Scientist: The target is a Kazal-like domain-containing protein from Teleostei: LMTELFSLLFLLVIKVNLSREPLCPQMEIAACPMNFAPVCGSDGNTYANECTLCVRSRKIKMEILIAKEESC

The starting nanobody, numbered sequentially along its chain, is: DVQLVESGGGLVQPGGSLRLSCAYSGSISSIFAMDWYRQAPGKERELVAGILILGPNYADSTNYADSVKGRFTISRDSAKNTVYLQMNSLKPEDTAVYYCNADAIIRGRVYEYWGQGTQVTVSS

The two are predicted to dock like this:
């Protein structure tokens, strides 16, 4: 019983800890690559690449983590 | 280049409704986000609502300022190249100039575009 509860809690913790902080410049972003390397934001949106996520995050003043290194 | 033209502002009583329109033209395929901002006299410009545009194979995604959640709805009609702000249950504190804004990536560079603004006045 206790072992099964600890296993469930461990799996939930692993699932929550998959997000990472994007590597965003601390200043206004003047350019982005045109490549398609999609990431899934913690806001539930797909971004064409990490740079476009950074532009949006800075614009709307909202922290957006990278939940997946692929489309949502 | 992107051009933005707002319309639909006016005078309305508290509790009333208005729908703002923002027609966009030019390099429209380069737009990846559109937002409504507002600025009341003596206050800083603030984000009201936004819509994220990834492309025809992806649903638009929306976000709202806490002060307007449940009362305002942003939407887009891609066939008409227009973004709307439906404003319901209007309050005097919603009185402001409302601006349409677009973010675009054109040849790898990030550009921001603003419309001229449209006045919304909520008063008895």
């Amino acid at each position: 019983l206790m072992t099964e509860l600890f296993s469930l809690l461990f799996l939930l913790v692993i699932k929550v800890n998959l997000s990472r902080e994007p590597l965003c410049p601390q200043m206004e972003i003047a350019a982005c690559p045109m490549n398609f390397a999609p990431v899934c934001g913690s806001d539930g949106n797909t971004y064409a690449n990490e740079c476009t996520l950074c532009v949006r995050s800075r614009k709307i003043k909202m922290e957006i983590l990278i939940a997946k290194e692929e489309s949502c | 280049d992107v051009q933005l033209v707002e319309s639909g502002g006016g005078l309305v009583q508290p509790g009333g409704s208005l729908r703002l329109s923002c027609a966009y033209s030019g390099s429209i395929s380069s737009i990846f986000a559109m937002d409504w901002y507002r600025q009341a006299p003596g206050k800083e410009r603030e984000l009201v609502a936004g819509i994220l545009i990834l492309g025809p194979n992806y649903a638009d995604s929306t976000n709202y300022a806490d002060s307007v959640k449940g009362r305002f709805t942003i939407s887009r009609d891609s066939a008409k190249n227009t973004v709307y702000l439906q404003m319901n249950s209007l309050k005097p504190e919603d009185t402001a100039v409302y601006y349409c804004n677009a973010d675009a990536i054109i040849r790898g560079r990030v550009y921001e575009y603003w419309g001229q603004g449209t006045q919304v006045t909520v008063s008895s």

Colleague: All structures and binding outcomes here are computed predictions, not measurements.

Scientist: What do Tyr58Trp in the binder's CDR2 and Arg107Lys and Val110Thr in CDR3 do?

Colleague: They are expected to reduce affinity sharply. Binder Val110 packs against target Ala30, Ala31, Cys32 and Val55, whereas Tyr58 and Arg107 only graze the target. Threonine's hydroxyl may suit that nonpolar patch poorly, but the mutant has no reliable pose to confirm it. The starting design remains our template.

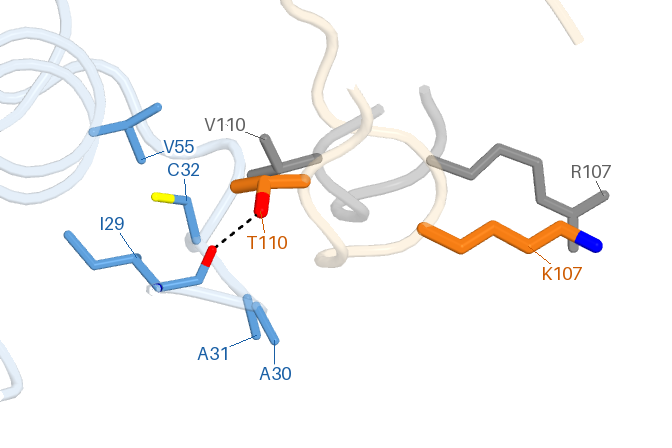
Val110Thr and Arg107Lys with target Ala30, Cys32 and Val55, showing old side chains in gray, new ones in orange and target residues in blue. The close-ups each come from a single predicted structure, whose polar contacts are dashed; a bond that most other predictions lack is treated as absent in the text.

Scientist: What about Leu52Asn in CDR2, with Asp103Glu and Val110Ile in CDR3?

Colleague: This mutant is expected to enhance affinity and becomes the template. Binder Asp103 forms a salt bridge with target Lys59; the longer glutamate pairs with target Arg56 while still lying against Lys59. Binder Asn52 trades packing on target Tyr47 and Arg56 for a hydrogen bond to Arg56, and Ile110 keeps the backbone hydrogen bond to target Ala30. No single mutation can take the credit.

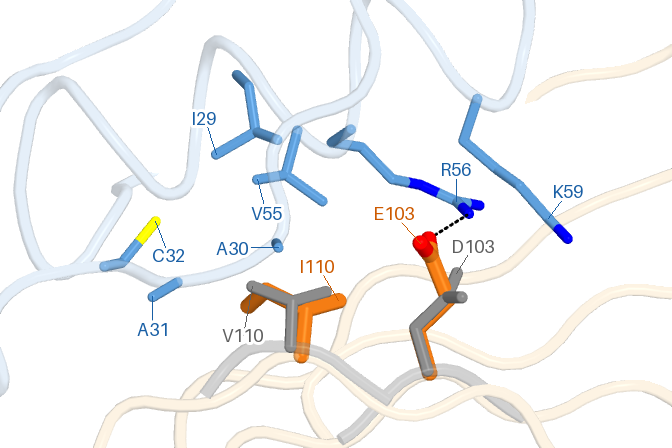
Val110Ile and Asp103Glu with target Ala30, Val55, Arg56 and Lys59.

Scientist: And Gly50Glu in CDR2, with Asn101Asp and Gly108Leu in CDR3?

Colleague: Predicted affinity falls steeply. In the template, Gly50 brushes target Arg56, Asn101 hydrogen-bonds to target Lys59, and Gly108 pairs backbones with target Cys32. Adding acids near basic residues looks attractive, but may crowd the binder's existing acids. With no dependable pose, that is conjecture.

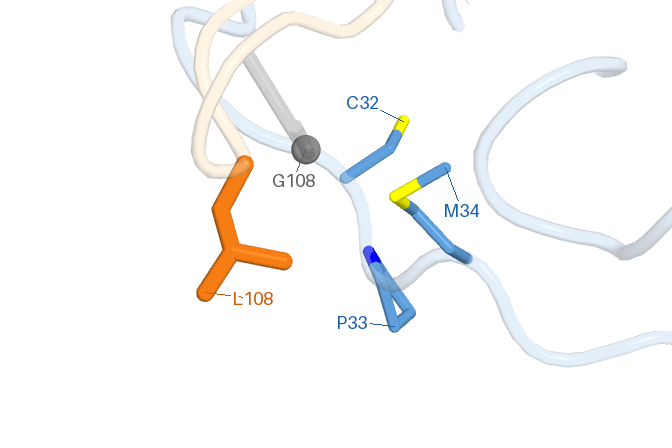
Gly108Leu with target Cys32, Pro33 and Met34.

Scientist: How do Glu103Lys, Ile105Val and Gly108Ala fare, all in CDR3?

Colleague: They are expected to reduce affinity greatly, and the binding geometry is uncertain. Lysine replaces the acid beside target Arg56 and Lys59, so repulsion is plausible. Valine also shortens a side chain resting on target Cys32 and Met34, while alanine restricts the backbone that bonds to Cys32.

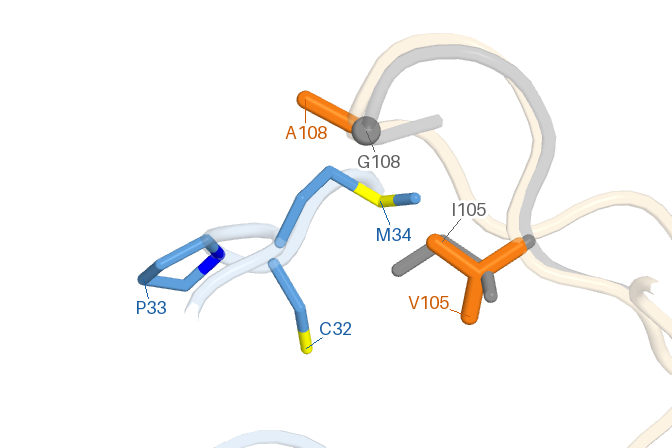
Gly108Ala and Ile105Val laid onto the template's pose, with target Cys32, Pro33 and Met34.

Scientist: What happens with Gly50Asn, Ile110Val and Glu112Pro?

Colleague: Affinity is expected to drop. Proline removes the salt bridge from CDR3's Glu112 to target Lys59, and framework Leu47 loses its packing on target Ile60. Binder Asn50 gains a hydrogen bond to target Asn45 and Val110 regains contact with target Cys32, but these and other gains apparently fail to compensate.

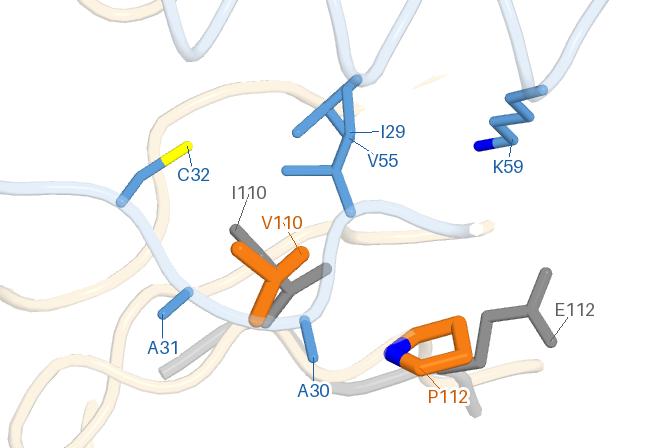
Ile110Val and Glu112Pro with target Ala30, Cys32, Val55 and Lys59.

Scientist: What of Ala104Thr, Ile106Leu and Tyr111Asn in CDR3?

Colleague: They are expected to enhance affinity, and all three join the template. None of these positions touches the target consistently, before or after, so the contacts don't explain the gain.

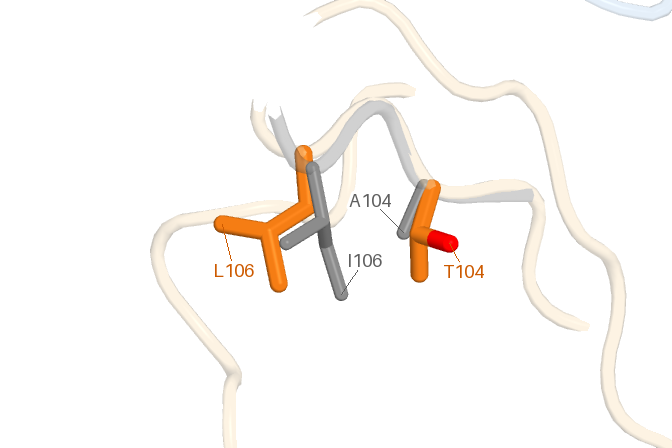
Ala104Thr and Ile106Leu, with no target residue near enough to draw.

Scientist: And Gly50Trp and Asn52Val in CDR2, with Arg109Val in CDR3?

Colleague: Predicted affinity rises, making this the template. Where glycine offers no side chain, Trp50 lies against target Ile60 and Met62. Binder Val52 gives up the hydrogen bond to target Arg56 and packs on target Asn45 and Tyr47, while framework Asn63 gains a hydrogen bond to that Asn45. Position 109 still only skims the target. Better nonpolar coverage by CDR2 is a likely reason, though no mutation is isolated.

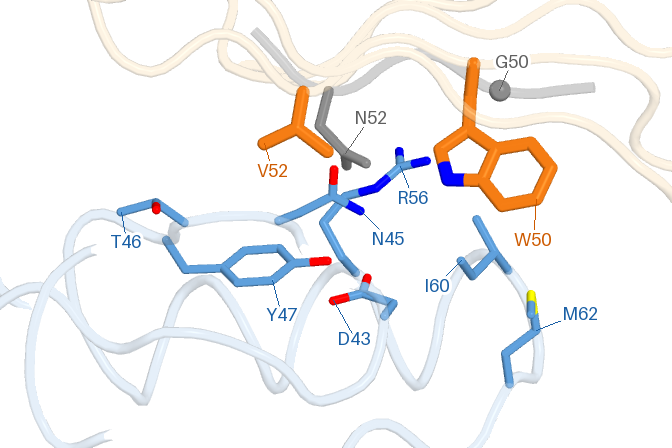
Asn52Val and Gly50Trp with target Asn45, Tyr47, Arg56, Ile60 and Met62.

Scientist: What follows from Asp35Glu in CDR1, with Gly108Glu and Val109Pro?

Colleague: A large loss of affinity is expected, with no trustworthy pose. Binder Asp35 forms a salt bridge with target Arg56, and a longer acid may fit badly there. Replacing Gly108 and putting proline next door could also distort the backbone that pairs with target Cys32.

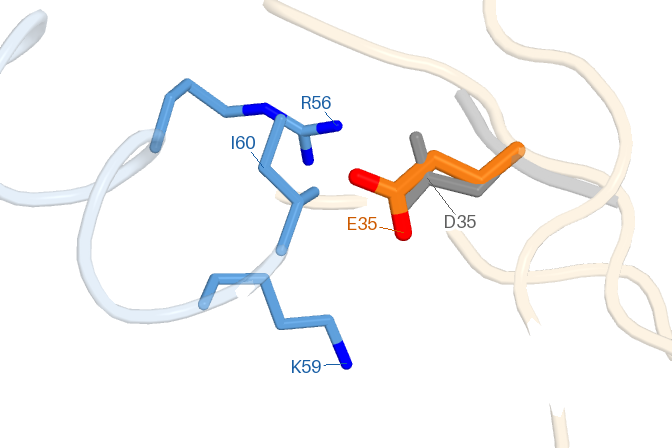
Asp35Glu laid onto the template's pose, with target Arg56, Lys59 and Ile60.

Scientist: How about Phe32Gln in CDR1, with Asn101Gln and Ile110Met?

Colleague: These are expected to reduce affinity markedly. Binder Phe32 and Ile110 both rest on target Val55, which polar glutamine and flexible methionine may cover less well. Lengthening Asn101 could upset its hydrogen bond to target Lys59. The mutant cannot be placed reliably, so these are inferences.

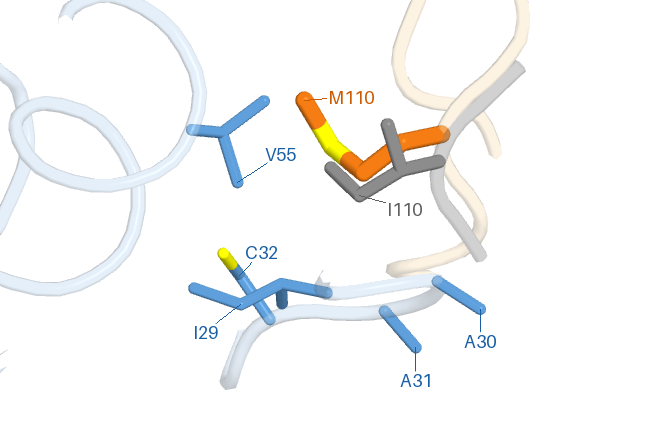
Ile110Met with target Ala30, Ala31, Cys32 and Val55.

Scientist: And the CDR3 neighbours Arg107Tyr, Gly108Leu and Val109Met?

Colleague: Together they are expected to reduce affinity. Binder Leu108 keeps the backbone bond to target Cys32 and adds packing on target Pro33 and Met34. Tyr107 loses a glancing contact with that Met34, and Met109 stays at the binder's margin. The contacts don't readily explain the loss.

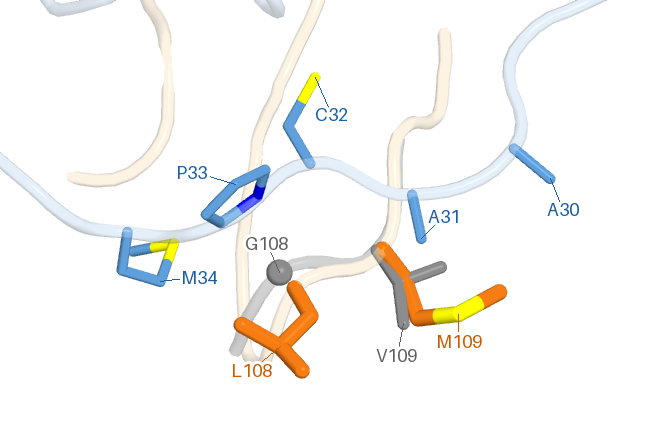
Gly108Leu and Val109Met with target Ala30 through Met34.

Scientist: What do Phe32Trp, Arg107Met and Ile110Tyr do?

Colleague: Predicted affinity is far lower, and no convincing pose emerges. In the template, Phe32 meets target Val55 and Arg56, and Ile110 sits close enough to pair backbones with target Ala30. Larger rings might push these surfaces apart. Binder Arg107 has little contact to lose.

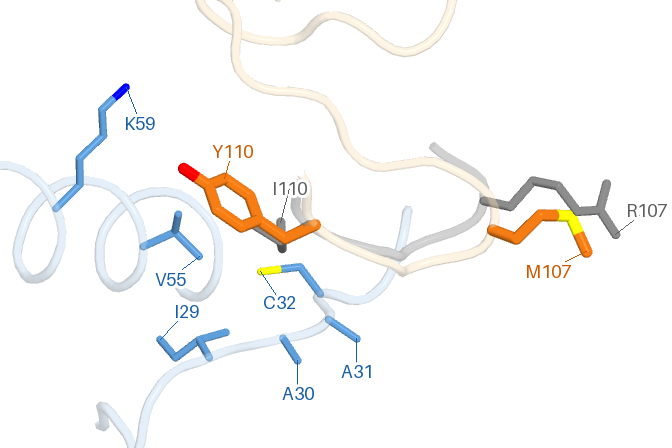
Ile110Tyr and Arg107Met with target Ala30, Cys32, Val55 and Lys59.

Scientist: Suppose Trp50Gly, Val52Leu and Glu103Asp restore the starting residues there?

Colleague: That is expected to reduce affinity substantially. Binder position 50 loses its packing on target Ile60 and Met62, and Asp103 pairs with target Lys59 instead of Arg56. Binder Leu52 adds contact with that Arg56, but Leu54 loses target Tyr47. This supports Trp50, Val52 and Glu103 as a set, without separating their contributions.

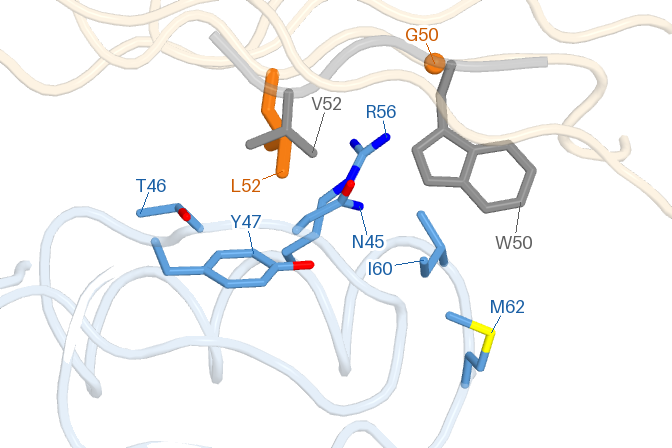
Val52Leu and Trp50Gly with target Asn45, Tyr47, Arg56, Ile60 and Met62.

Scientist: What about Asp35Gln, Ile105Val and Val109Tyr?

Colleague: Affinity is expected to fall sharply. Neutral glutamine cannot keep Asp35's salt bridge to target Arg56, valine may cover target Cys32 and Met34 less fully, and tyrosine adds bulk near target Ala30 and Ala31. The pose is too uncertain to tell which matters.

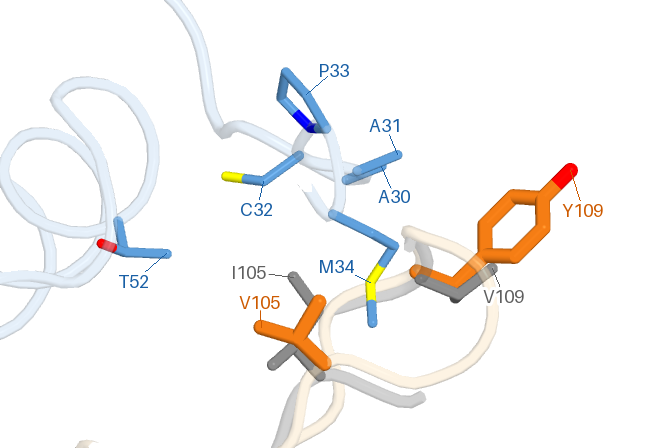
Ile105Val and Val109Tyr with target Ala30 through Met34 and Thr52.

Scientist: How does the mutant with Leu54Val, Asn101Met and Glu103Tyr fare?

Colleague: It is expected to bind far more weakly. In CDR2, the shorter Val54 keeps target Phe36 and Thr46 but loses Tyr47 and Ala48. Methionine gives up the hydrogen bond to target Lys59. Tyrosine packs on target Val55 and Lys59 but forfeits the salt bridge to Arg56. Both lost reach and lost polar pairing probably contribute.

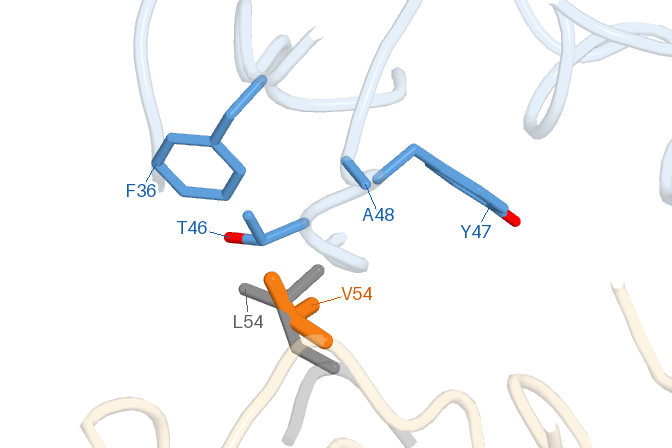
Leu54Val with target Phe36, Thr46, Tyr47 and Ala48.

Scientist: And Asp35Gly, Tyr58Asn and Arg107Tyr?

Colleague: They are expected to reduce affinity severely, leaving the pose unresolved. Glycine removes an acid paired with target Arg56, and asparagine removes the ring resting on target Phe36. Either loss could matter more than altering Arg107's faint contact with target Met34.

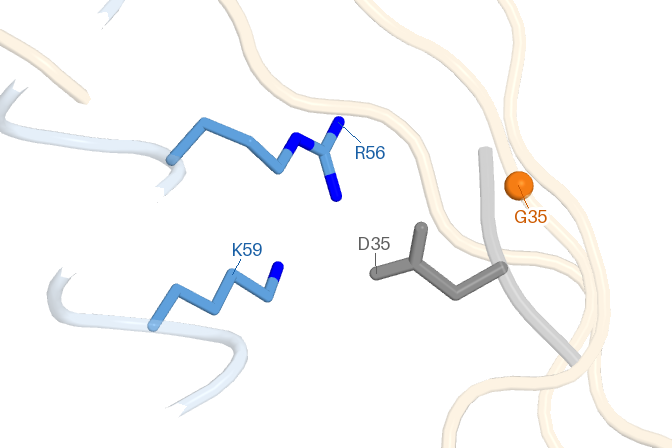
Asp35Gly with target Arg56 and Lys59.

Scientist: What happens with Leu54Ala, Gly108Asp and Val109Ile?

Colleague: Lower affinity is predicted. Binder Ala54 retains target Thr46 but loses Phe36, Tyr47 and Ala48. Binder Asp108 keeps the backbone bond to target Cys32, packs on Cys32 and Pro33, and hydrogen-bonds to the Met34 backbone, while Ile109 hardly meets the target. The lost CDR2 packing may outweigh those additions.

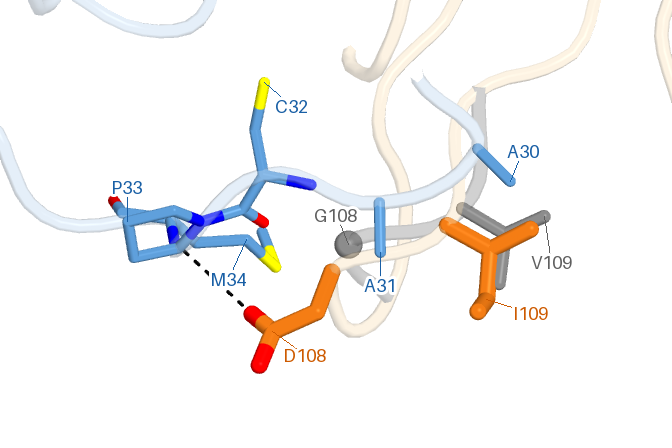
Gly108Asp and Val109Ile with target Ala30 through Met34.

Scientist: Which design comes out best overall?

Colleague: The template carrying Gly50Trp, Leu52Val, Asp103Glu, Ala104Thr, Ile106Leu, Arg109Val, Val110Ile and Tyr111Asn relative to the start. Together these are expected to enhance affinity greatly, and the interface is modelled with confidence.

Its sequence is: DVQLVESGGGLVQPGGSLRLSCAYSGSISSIFAMDWYRQAPGKERELVAWIVILGPNYADSTNYADSVKGRFTISRDSAKNTVYLQMNSLKPEDTAVYYCNAETILRGVINEYWGQGTQVTVSS

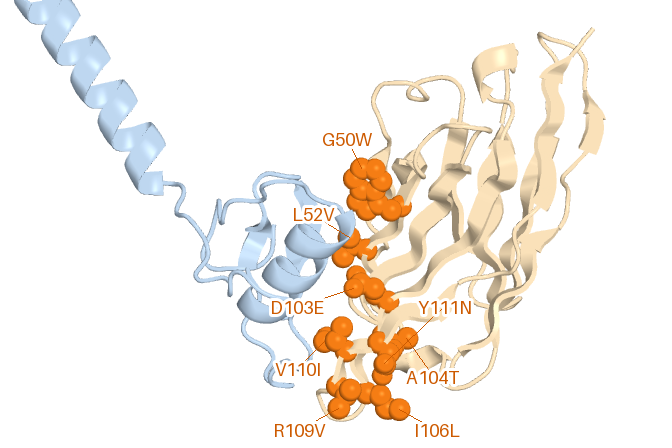
The whole final complex, with the target pale blue, the binder pale orange and side chains that differ from the start as orange spheres.

Scientist: So what does this target want from a binder?

Colleague: The predictions favor well-placed partners for the basic residues on the target's helix: binder Asp35 and Glu103 for Arg56, and binder Glu112 and neutral Asn101 for Lys59.

Around them, they favor fitted nonpolar side chains. Binder Trp50 covers target Ile60 and Met62, Phe32 meets target Val55, and Tyr58 meets target Phe36. Compact Val52 and longer Leu54 in CDR2 cover the target strand from Asn45 to Tyr47. Along the target loop, binder Gly108 and Ile110 pair backbones with Cys32 and Ala30 respectively, with binder Ile105 packing alongside.

They disfavor removing or reversing the binder's paired charges, assuming extra acids will help, shortening Leu54 or Ile105, and making positions 32 or 110 polar or bulkier. Every mutant replacing Gly108 fares worse, even when it adds contacts. Since the mutations always come in groups, each single-position preference remains an inference.